A single aspartate at the end of a target helix stood out at this site: in the starting model, the binder's CDR2 loop gathered around it with both backbone and side-chain hydrogen bonds. The target was an Actinomycetes glutaredoxin, possibly just one domain of it, and the binder was a nanobody.

Target sequence: MAEGVRGAVLVTLSDREDAEELAEQLLEQGYEPCLVHRDMLAGEDDAEDVDWVIEVHTGPHGGPAVFDEPHLAALAEDYGGFAAAE

Starting nanobody: QVQLQESGGGLVQPGGSLRLSCAASGFDIGSYLLRWYRQAPGEEREFVAFIGLSGGTTNYADSVKGRFTISRDNGKNTLYLQMNSLKPEDTAVYFCVAKDGRGERSWGQGTQVTVSS

Computed backbone of the complex, before any changes:
Amino acid sequence: MAEGVRGAVLVTLSDREDAEELAEQLLEQGYEPCLVHRDMLAGEDDAEDVDWVIEVHTGPHGGPAVFDEPHLAALAEDYGGFAAAE
Amino acid sequence: QVQLQESGGGLVQPGGSLRLSCAASGFDIGSYLLRWYRQAPGEEREFVAFIGLSGGTTNYADSVKGRFTISRDNGKNTLYLQMNSLKPEDTAVYFCVAKDGRGERSWGQGTQVTVSS
Repeated sequence: MAEGVRGAVLVTLSDREDAEELAEQLLEQGYEPCLVHRDMLAGEDDAEDVDWVIEVHTGPHGGPAVFDEPHLAALAEDYGGFAAAE
Repeated sequence: QVQLQESGGGLVQPGGSLRLSCAASGFDIGSYLLRWYRQAPGEEREFVAFIGLSGGTTNYADSVKGRFTISRDNGKNTLYLQMNSLKPEDTAVYFCVAKDGRGERSWGQGTQVTVSS
């Protein structure tokens, strides 16, 4: 998983509803977002301040999502979160 | 204290337009996610529109897309909703909502919009 995930962009938000909304927008834009409730092992079970991560591996162009990182980062920042390339 | 006050609602004929305003006091809307919701009698509160921190990202419910435009003027500390081509189905109390970075939501009191001939 870690070694094989290149060219992806992870968009992190703190609110589930915001993350679901943004993921839906990404679907409409032609991405294939995968919304994951982030857990550093301990956080997923009972953490009050857990993150919601939208994993984006490919863009609507068919290539790696990292080519769209400026666009994805702008969306993330407008929702109060951030984007990171992997 | 954070306060939001909507205005601009009223009675309008189908096909008409209204512009709602949401004036904020006690905080600077520049750091807040802003949304409009609406609620018709006997129904659940429904998402209408979202505008991001910079104003560069907007999102709309399918039922209003192309007819409503959300905007923010951080200098006037005010959120707007321009509603065009109004339909009877748009009749509802409209609420503005500000959400901070901790996830806390602050709701306005609402303004009534009635679309009827």

All structures and binding effects here were computed with a model, and none was measured. Numbering runs sequentially along each chain, not by an antibody scheme.

That aspartate, Asp78, sat beside target Leu75 and Tyr79. The rest of the site was largely acidic, with target Asp15, Glu17, Asp18, Glu21 and Glu28 met by the binder's arginines and lysines. Each design was made from, and compared with, the best one so far, called the reference.

## Design 1: Leu53Gly and Thr58Ile

In CDR2, binder Leu53 hydrogen-bonded through its backbone to target Asp78, while Thr58 only grazed target Gln25. For the Leu53Gly and Thr58Ile variant, predicted binding was far weaker than the reference's, and no reliable pose emerged. Glycine can make the same backbone bonds, but its flexibility may have loosened the loop. Thr58Ile could also have contributed.

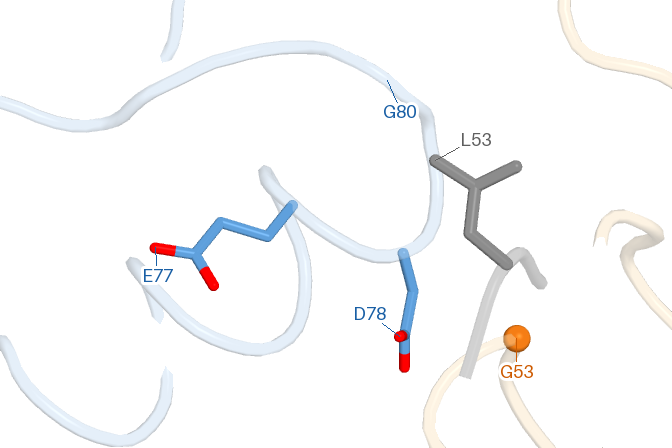
Leu53Gly near target Glu77, Asp78 and Gly80, with the old side chain in gray, the new residue in orange and the target in blue. Only one of the repeated predictions is pictured each time, with dashes for its possible hydrogen bonds; some don't hold up in repeat predictions, and the text doesn't count them.

## Design 2: Gly52Phe

Binder Gly52, also in CDR2, lay just within reach of target Asp78. Gly52Phe was expected to weaken the complex greatly. The model could not place this binder with confidence, plausibly because there was no room for a ring between the loop and the target helix.

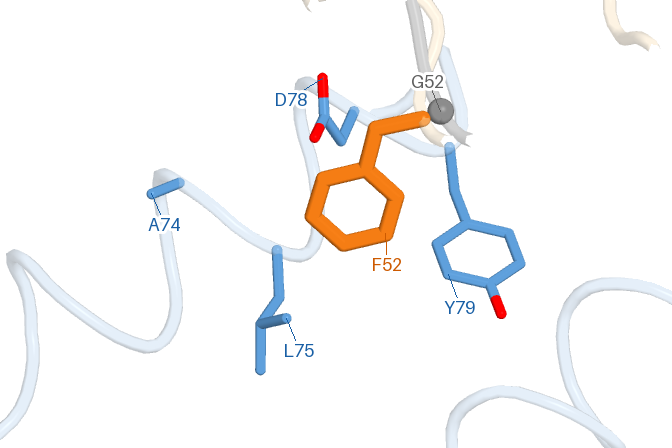
Gly52Phe laid onto the reference pose, with target Ala74, Leu75, Asp78 and Tyr79.

## Design 3: Leu33Ile and Thr57Trp

Binder Leu33 in CDR1 rested against target Tyr79. Thr57 in CDR2 lay against target Leu75 and Asp78 and hydrogen-bonded to the latter. With Leu33Ile and Thr57Trp, the nanobody was predicted to bind much less strongly, and its pose became uncertain. Trading a small hydroxyl-bearing residue for an indole beside Asp78 seemed the likelier cause, though the two mutations were not separated.

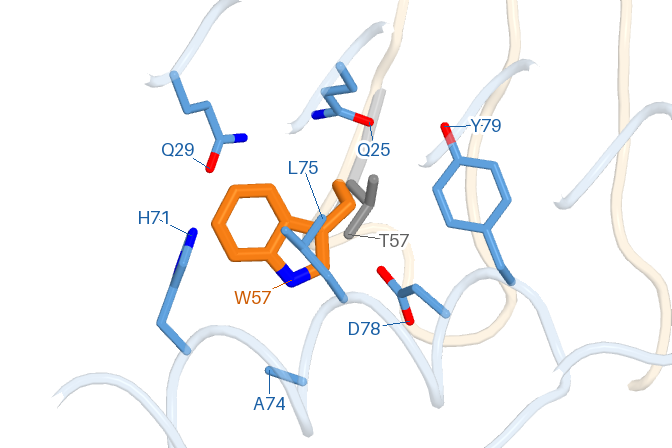
Thr57Trp among target residues including Gln25, Leu75, Asp78 and Tyr79.

## Design 4: Ser54Asn and Thr58Asn

Binder Ser54 hydrogen-bonded to target Asp78 through both backbone and side chain, whereas Thr58 hardly reached target Gln25. For the Ser54Asn and Thr58Asn variant, the modelled interface bound worse. There was no dependable pose to inspect. Asparagine may have failed to reproduce the serine's short hydrogen-bonding geometry, but either mutation could have been responsible.

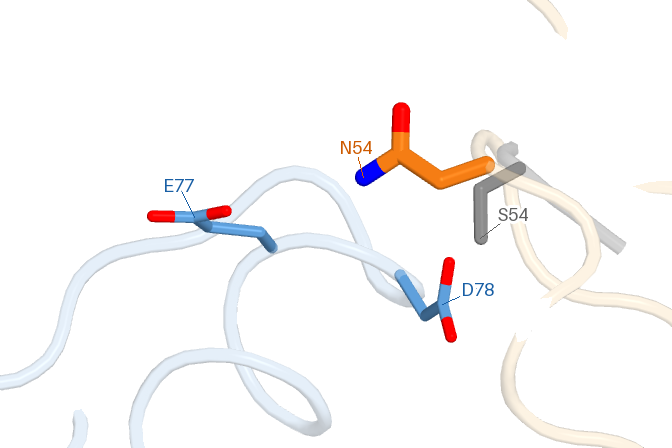
Ser54Asn beside target Glu77 and Asp78.

## Design 5: Gly52Leu and Arg105Val

Binder Gly52 skimmed target Asp78, and Arg105 in CDR3 formed a salt bridge with target Glu17. Together, Gly52Leu and Arg105Val severely hindered predicted binding, leaving no trustworthy pose. Crowding at position 52 would fit the earlier phenylalanine result, and valine also removed a charge that complemented the acidic surface.

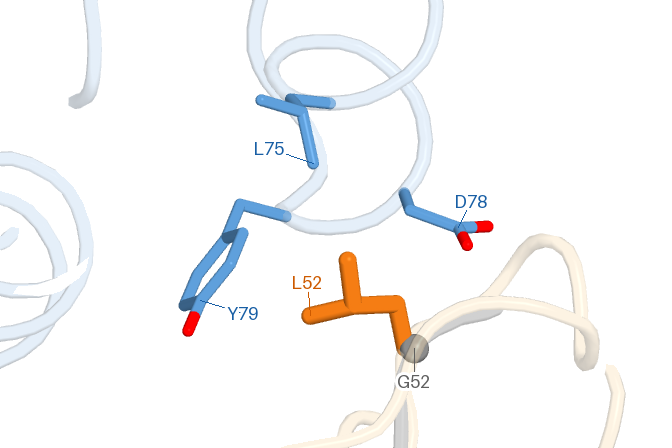
Gly52Leu laid onto the reference pose, with target Leu75, Asp78 and Tyr79.

## Design 6: Lys99Arg

Binder Lys99 in CDR3 leaned on target Asp15 and formed salt bridges with Asp15 and Asp18. For Lys99Arg, expected binding was about level with the reference's, so lysine stayed. The arginine still touched Asp15 but bridged only to Asp18, while binder Arg105 picked up a bridge to Asp15. The charge pairing seemed to have been redistributed with little net effect.

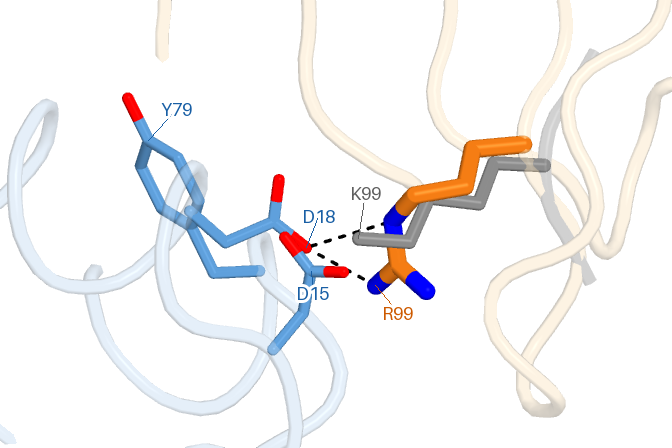
Lys99Arg with target Asp15, Asp18 and Tyr79.

## Design 7: Phe50Met and Leu53Ala

Binder Phe50 in CDR2 sat against target Glu21 and Tyr79, and the Leu53 backbone held target Asp78. Phe50Met with Leu53Ala was expected to weaken the complex. No clear pose was found. A flexible methionine may be a poor substitute for a flat ring against Tyr79, although the shortened side chain at 53 could have mattered too.

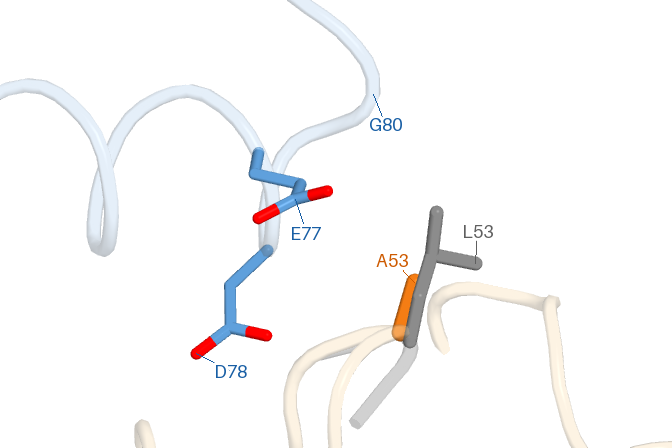
Leu53Ala near target Glu77, Asp78 and Gly80.

## Design 8: Arg35Trp

Binder Arg35 in CDR1 formed salt bridges with target Asp18 and Glu21. Carrying Arg35Trp, the nanobody was predicted to bind far less strongly, with no settled pose. A guanidinium group can span neighbouring carboxylates, which a bulky neutral indole cannot, and that loss was the probable reason.

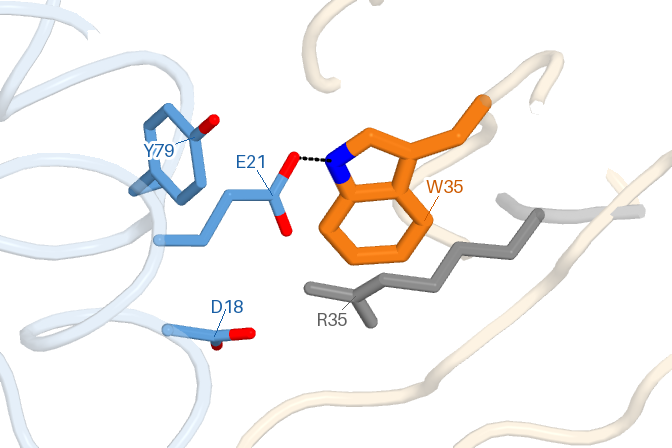
Arg35Trp with target Asp18, Glu21 and Tyr79.

## Design 9: Leu33Phe and Leu53Phe

Binder Leu33 contacted target Tyr79, and Leu53 made its backbone bonds to target Asp78. With Leu33Phe and Leu53Phe, the computed interface bound much worse. Without a credible pose, the contacts could not show which ring was poorly tolerated, or why.

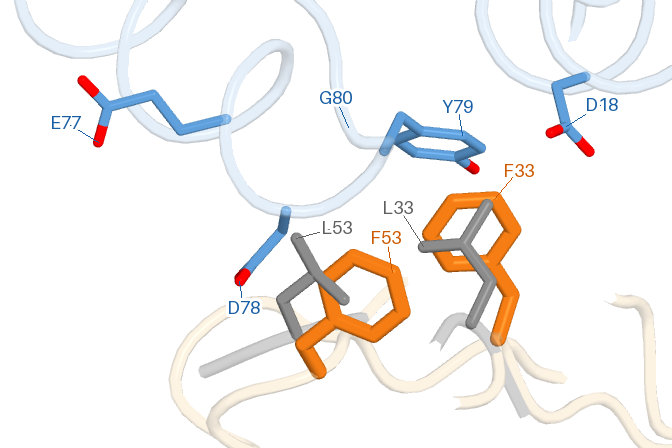
Leu33Phe and Leu53Phe with target Asp18, Glu77, Asp78, Tyr79 and Gly80.

## Design 10: Ser31Thr and Gly103Asn

Neither binder Ser31 in CDR1 nor Gly103 in CDR3 touched the target consistently. Ser31Thr with Gly103Asn helped predicted binding, and both were carried into the new reference. The new residues made no steady contact either, so the contacts did not explain the gain. An effect on loop shape or flexibility was one possibility.

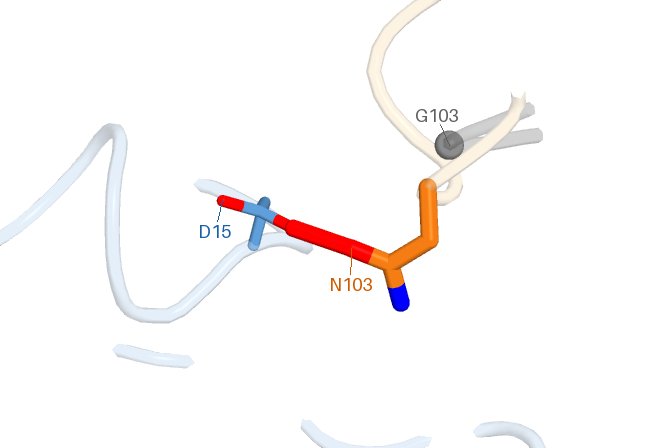
Gly103Asn with target Asp15.

## Design 11: Gly52Met

Binder Gly52 still made only glancing contact with target Asp78. For Gly52Met, expected binding fell far below the new reference's, and the pose was unresolved. Even a flexible, unbranched side chain fared like phenylalanine, which suggested a shortage of space or a backbone shape that needs glycine.

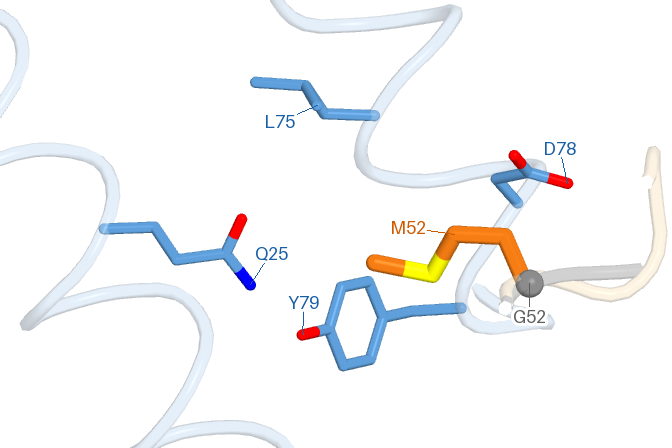
Gly52Met laid onto the reference pose, with target Gln25, Leu75, Asp78 and Tyr79.

## Design 12: Gly55Phe and Asn103Ser

Binder Gly55 in CDR2 brushed target Asp78, and Asn103 had no steady partner. Gly55Phe with Asn103Ser was expected to leave the complex about as strong, and neither was kept.

Phe55 lay across target Ala74, Glu77 and Asp78 and made a backbone hydrogen bond to Asp78, while Ser103 found no lasting contact. Binder Ser54 moved its side-chain hydrogen bond from Asp78 to Glu77, and binder Arg102 met target Asp49. The added contacts may simply have offset what was lost.

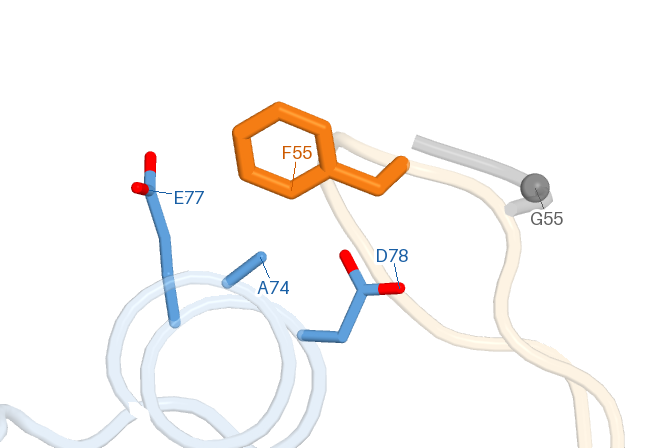
Gly55Phe with target Ala74, Glu77 and Asp78, the old binder laid onto the new pose.

## Design 13: Phe50Ser and Leu53Asp

In this reference, binder Phe50 rested on target Tyr79, and Leu53 both touched and backbone-bonded to target Asp78. Given Phe50Ser and Leu53Asp, the nanobody was predicted to bind much less strongly and could not be placed reliably. Both mutations were suspect: serine gave up the aromatic packing, and aspartate brought a negative charge close to target Glu77 and Asp78.

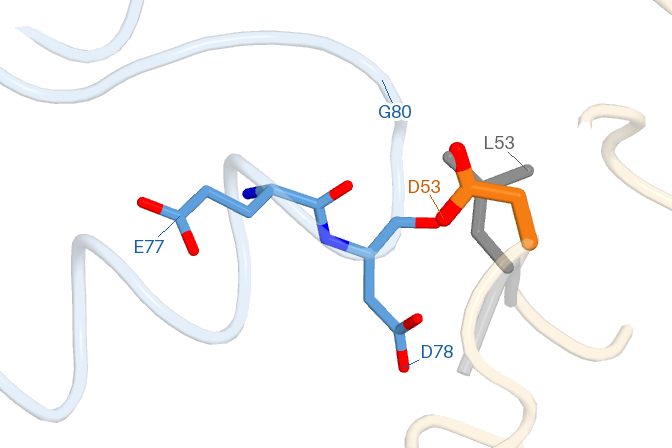
Leu53Asp laid onto the reference pose, with target Glu77, Asp78 and Gly80.

## Design 14: Tyr32His

Binder Tyr32 in CDR1 had no persistent target contact. For Tyr32His, the modelled interface bound better, and this became the reference. His32 made no steady contact itself, but binder Asn103 now hydrogen-bonded to target Ser14 and lay against Asp15. The benefit may have been indirect, with the smaller ring letting CDR3 settle closer.

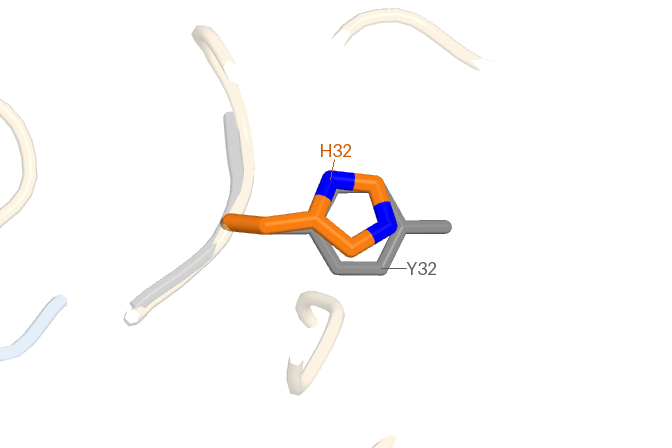
Tyr32His, with no target residue near enough to be drawn.

## Design 15: Gly56Ala

Binder Gly56 in CDR2 made a backbone hydrogen bond to target Asp78. Gly56Ala helped computed binding and was carried forward. Ala56 only grazed Asp78 and no longer showed that bond, so the contacts did not account for the result. Alanine restricts backbone motion and might have steadied the loop.

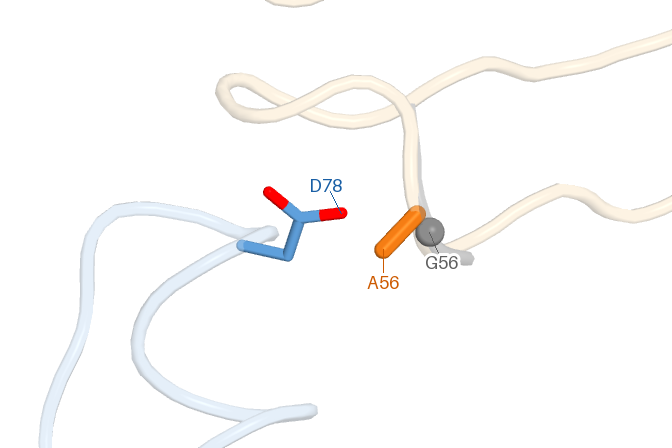
Gly56Ala beside target Asp78.

## Design 16: Leu33Tyr and Asn59Tyr

Binder Leu33 lay against target Tyr79, while Asn59 in CDR2 hydrogen-bonded to target Glu21 and touched Gln25. For Leu33Tyr with Asn59Tyr, expected binding was stronger than the reference's, and both were kept.

Tyr33 retained the Tyr79 contact and added packing and a hydrogen bond with target Asp18. Tyr59 stretched along target Glu21, Gln25 and Glu28, hydrogen-bonding to Glu28. Binder Lys99 gained packing against target Asp15 and Asp18, and Asn103 lost its hold on Ser14 and Asp15. Tyrosine probably suited this surface by offering a ring for packing and a hydroxyl for carboxylates, though neither mutation was tested alone.

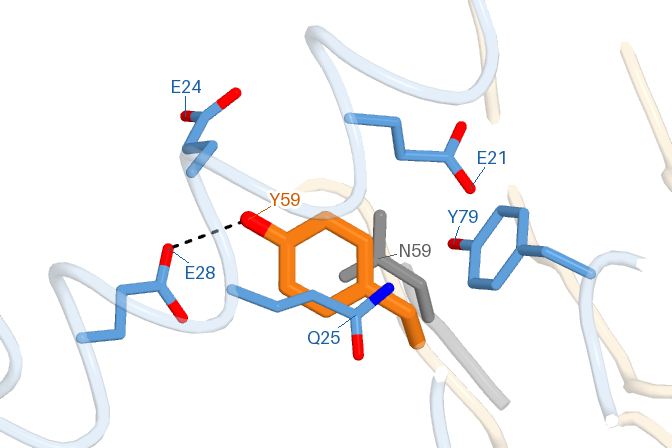
Asn59Tyr with target Glu21, Glu24, Gln25, Glu28 and Tyr79.

## Design 17: Arg35Asp

Binder Arg35 still bridged target Asp18 and Glu21. Arg35Asp was expected to weaken the complex drastically, and it gave no convincing pose. The reversal presumably turned attraction into repulsion. Taken with the tryptophan result, it pointed to a need for positive charge here.

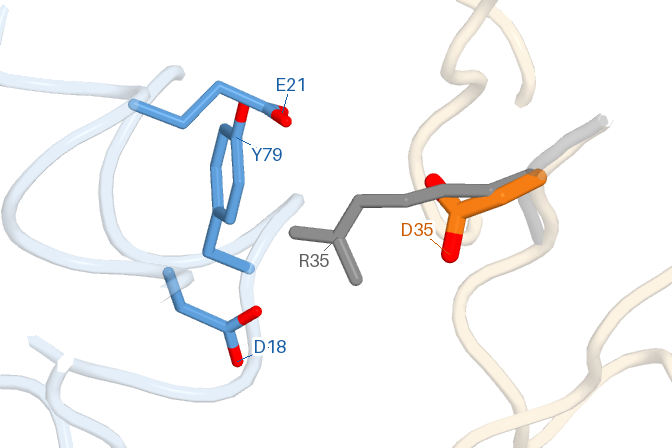
Arg35Asp laid onto the reference pose, with target Asp18, Glu21 and Tyr79.

## The best design and what the predictions favored

Design 16 was the best overall, carrying Ser31Thr, Tyr32His, Leu33Tyr, Gly56Ala, Asn59Tyr and Gly103Asn. Its predicted binding was far better than the starting nanobody's, and its interface was modelled with confidence.

Final nanobody: QVQLQESGGGLVQPGGSLRLSCAASGFDIGTHYLRWYRQAPGEEREFVAFIGLSGATTYYADSVKGRFTISRDNGKNTLYLQMNSLKPEDTAVYFCVAKDGRNERSWGQGTQVTVSS

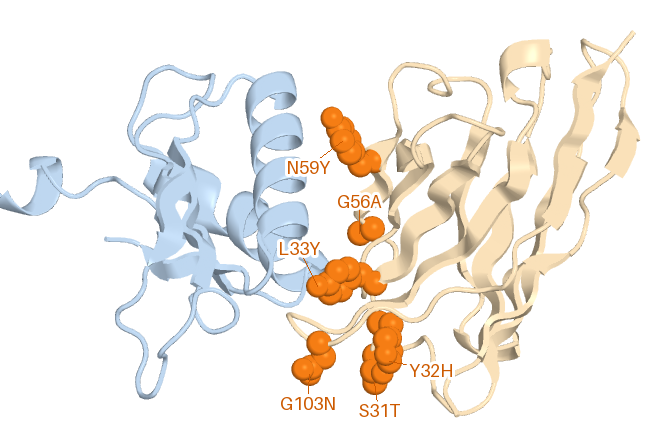
The final complex, with the target in pale blue, the binder in pale orange and the side chains that differ from the start as orange spheres.

The predictions favored a compact CDR2 around target Asp78, with glycine at binder position 52, alanine at 56, and hydrogen bonds from the Leu53 backbone, Ser54 and Thr57. Every design that replaced Leu53 fared worse, although each carried a second mutation. Aromatic residues covered the helices: binder Phe50 and Tyr33 on target Tyr79, and Phe47 and Tyr59 on target Glu21, with tyrosines 33, 37 and 59 hydrogen-bonding to carboxylates.

Across the acidic patch, the predictions favored positive binder residues, most clearly Arg35, accompanied by Lys65, Arg105 and either lysine or arginine at 99. Modest changes just outside the interface, such as His32, could also help. The predictions argued against bulk at 52 or loss of the charge at 35 and, less certainly, against a large residue at 57, losing the ring at 50 or placing an acid beside target Asp78.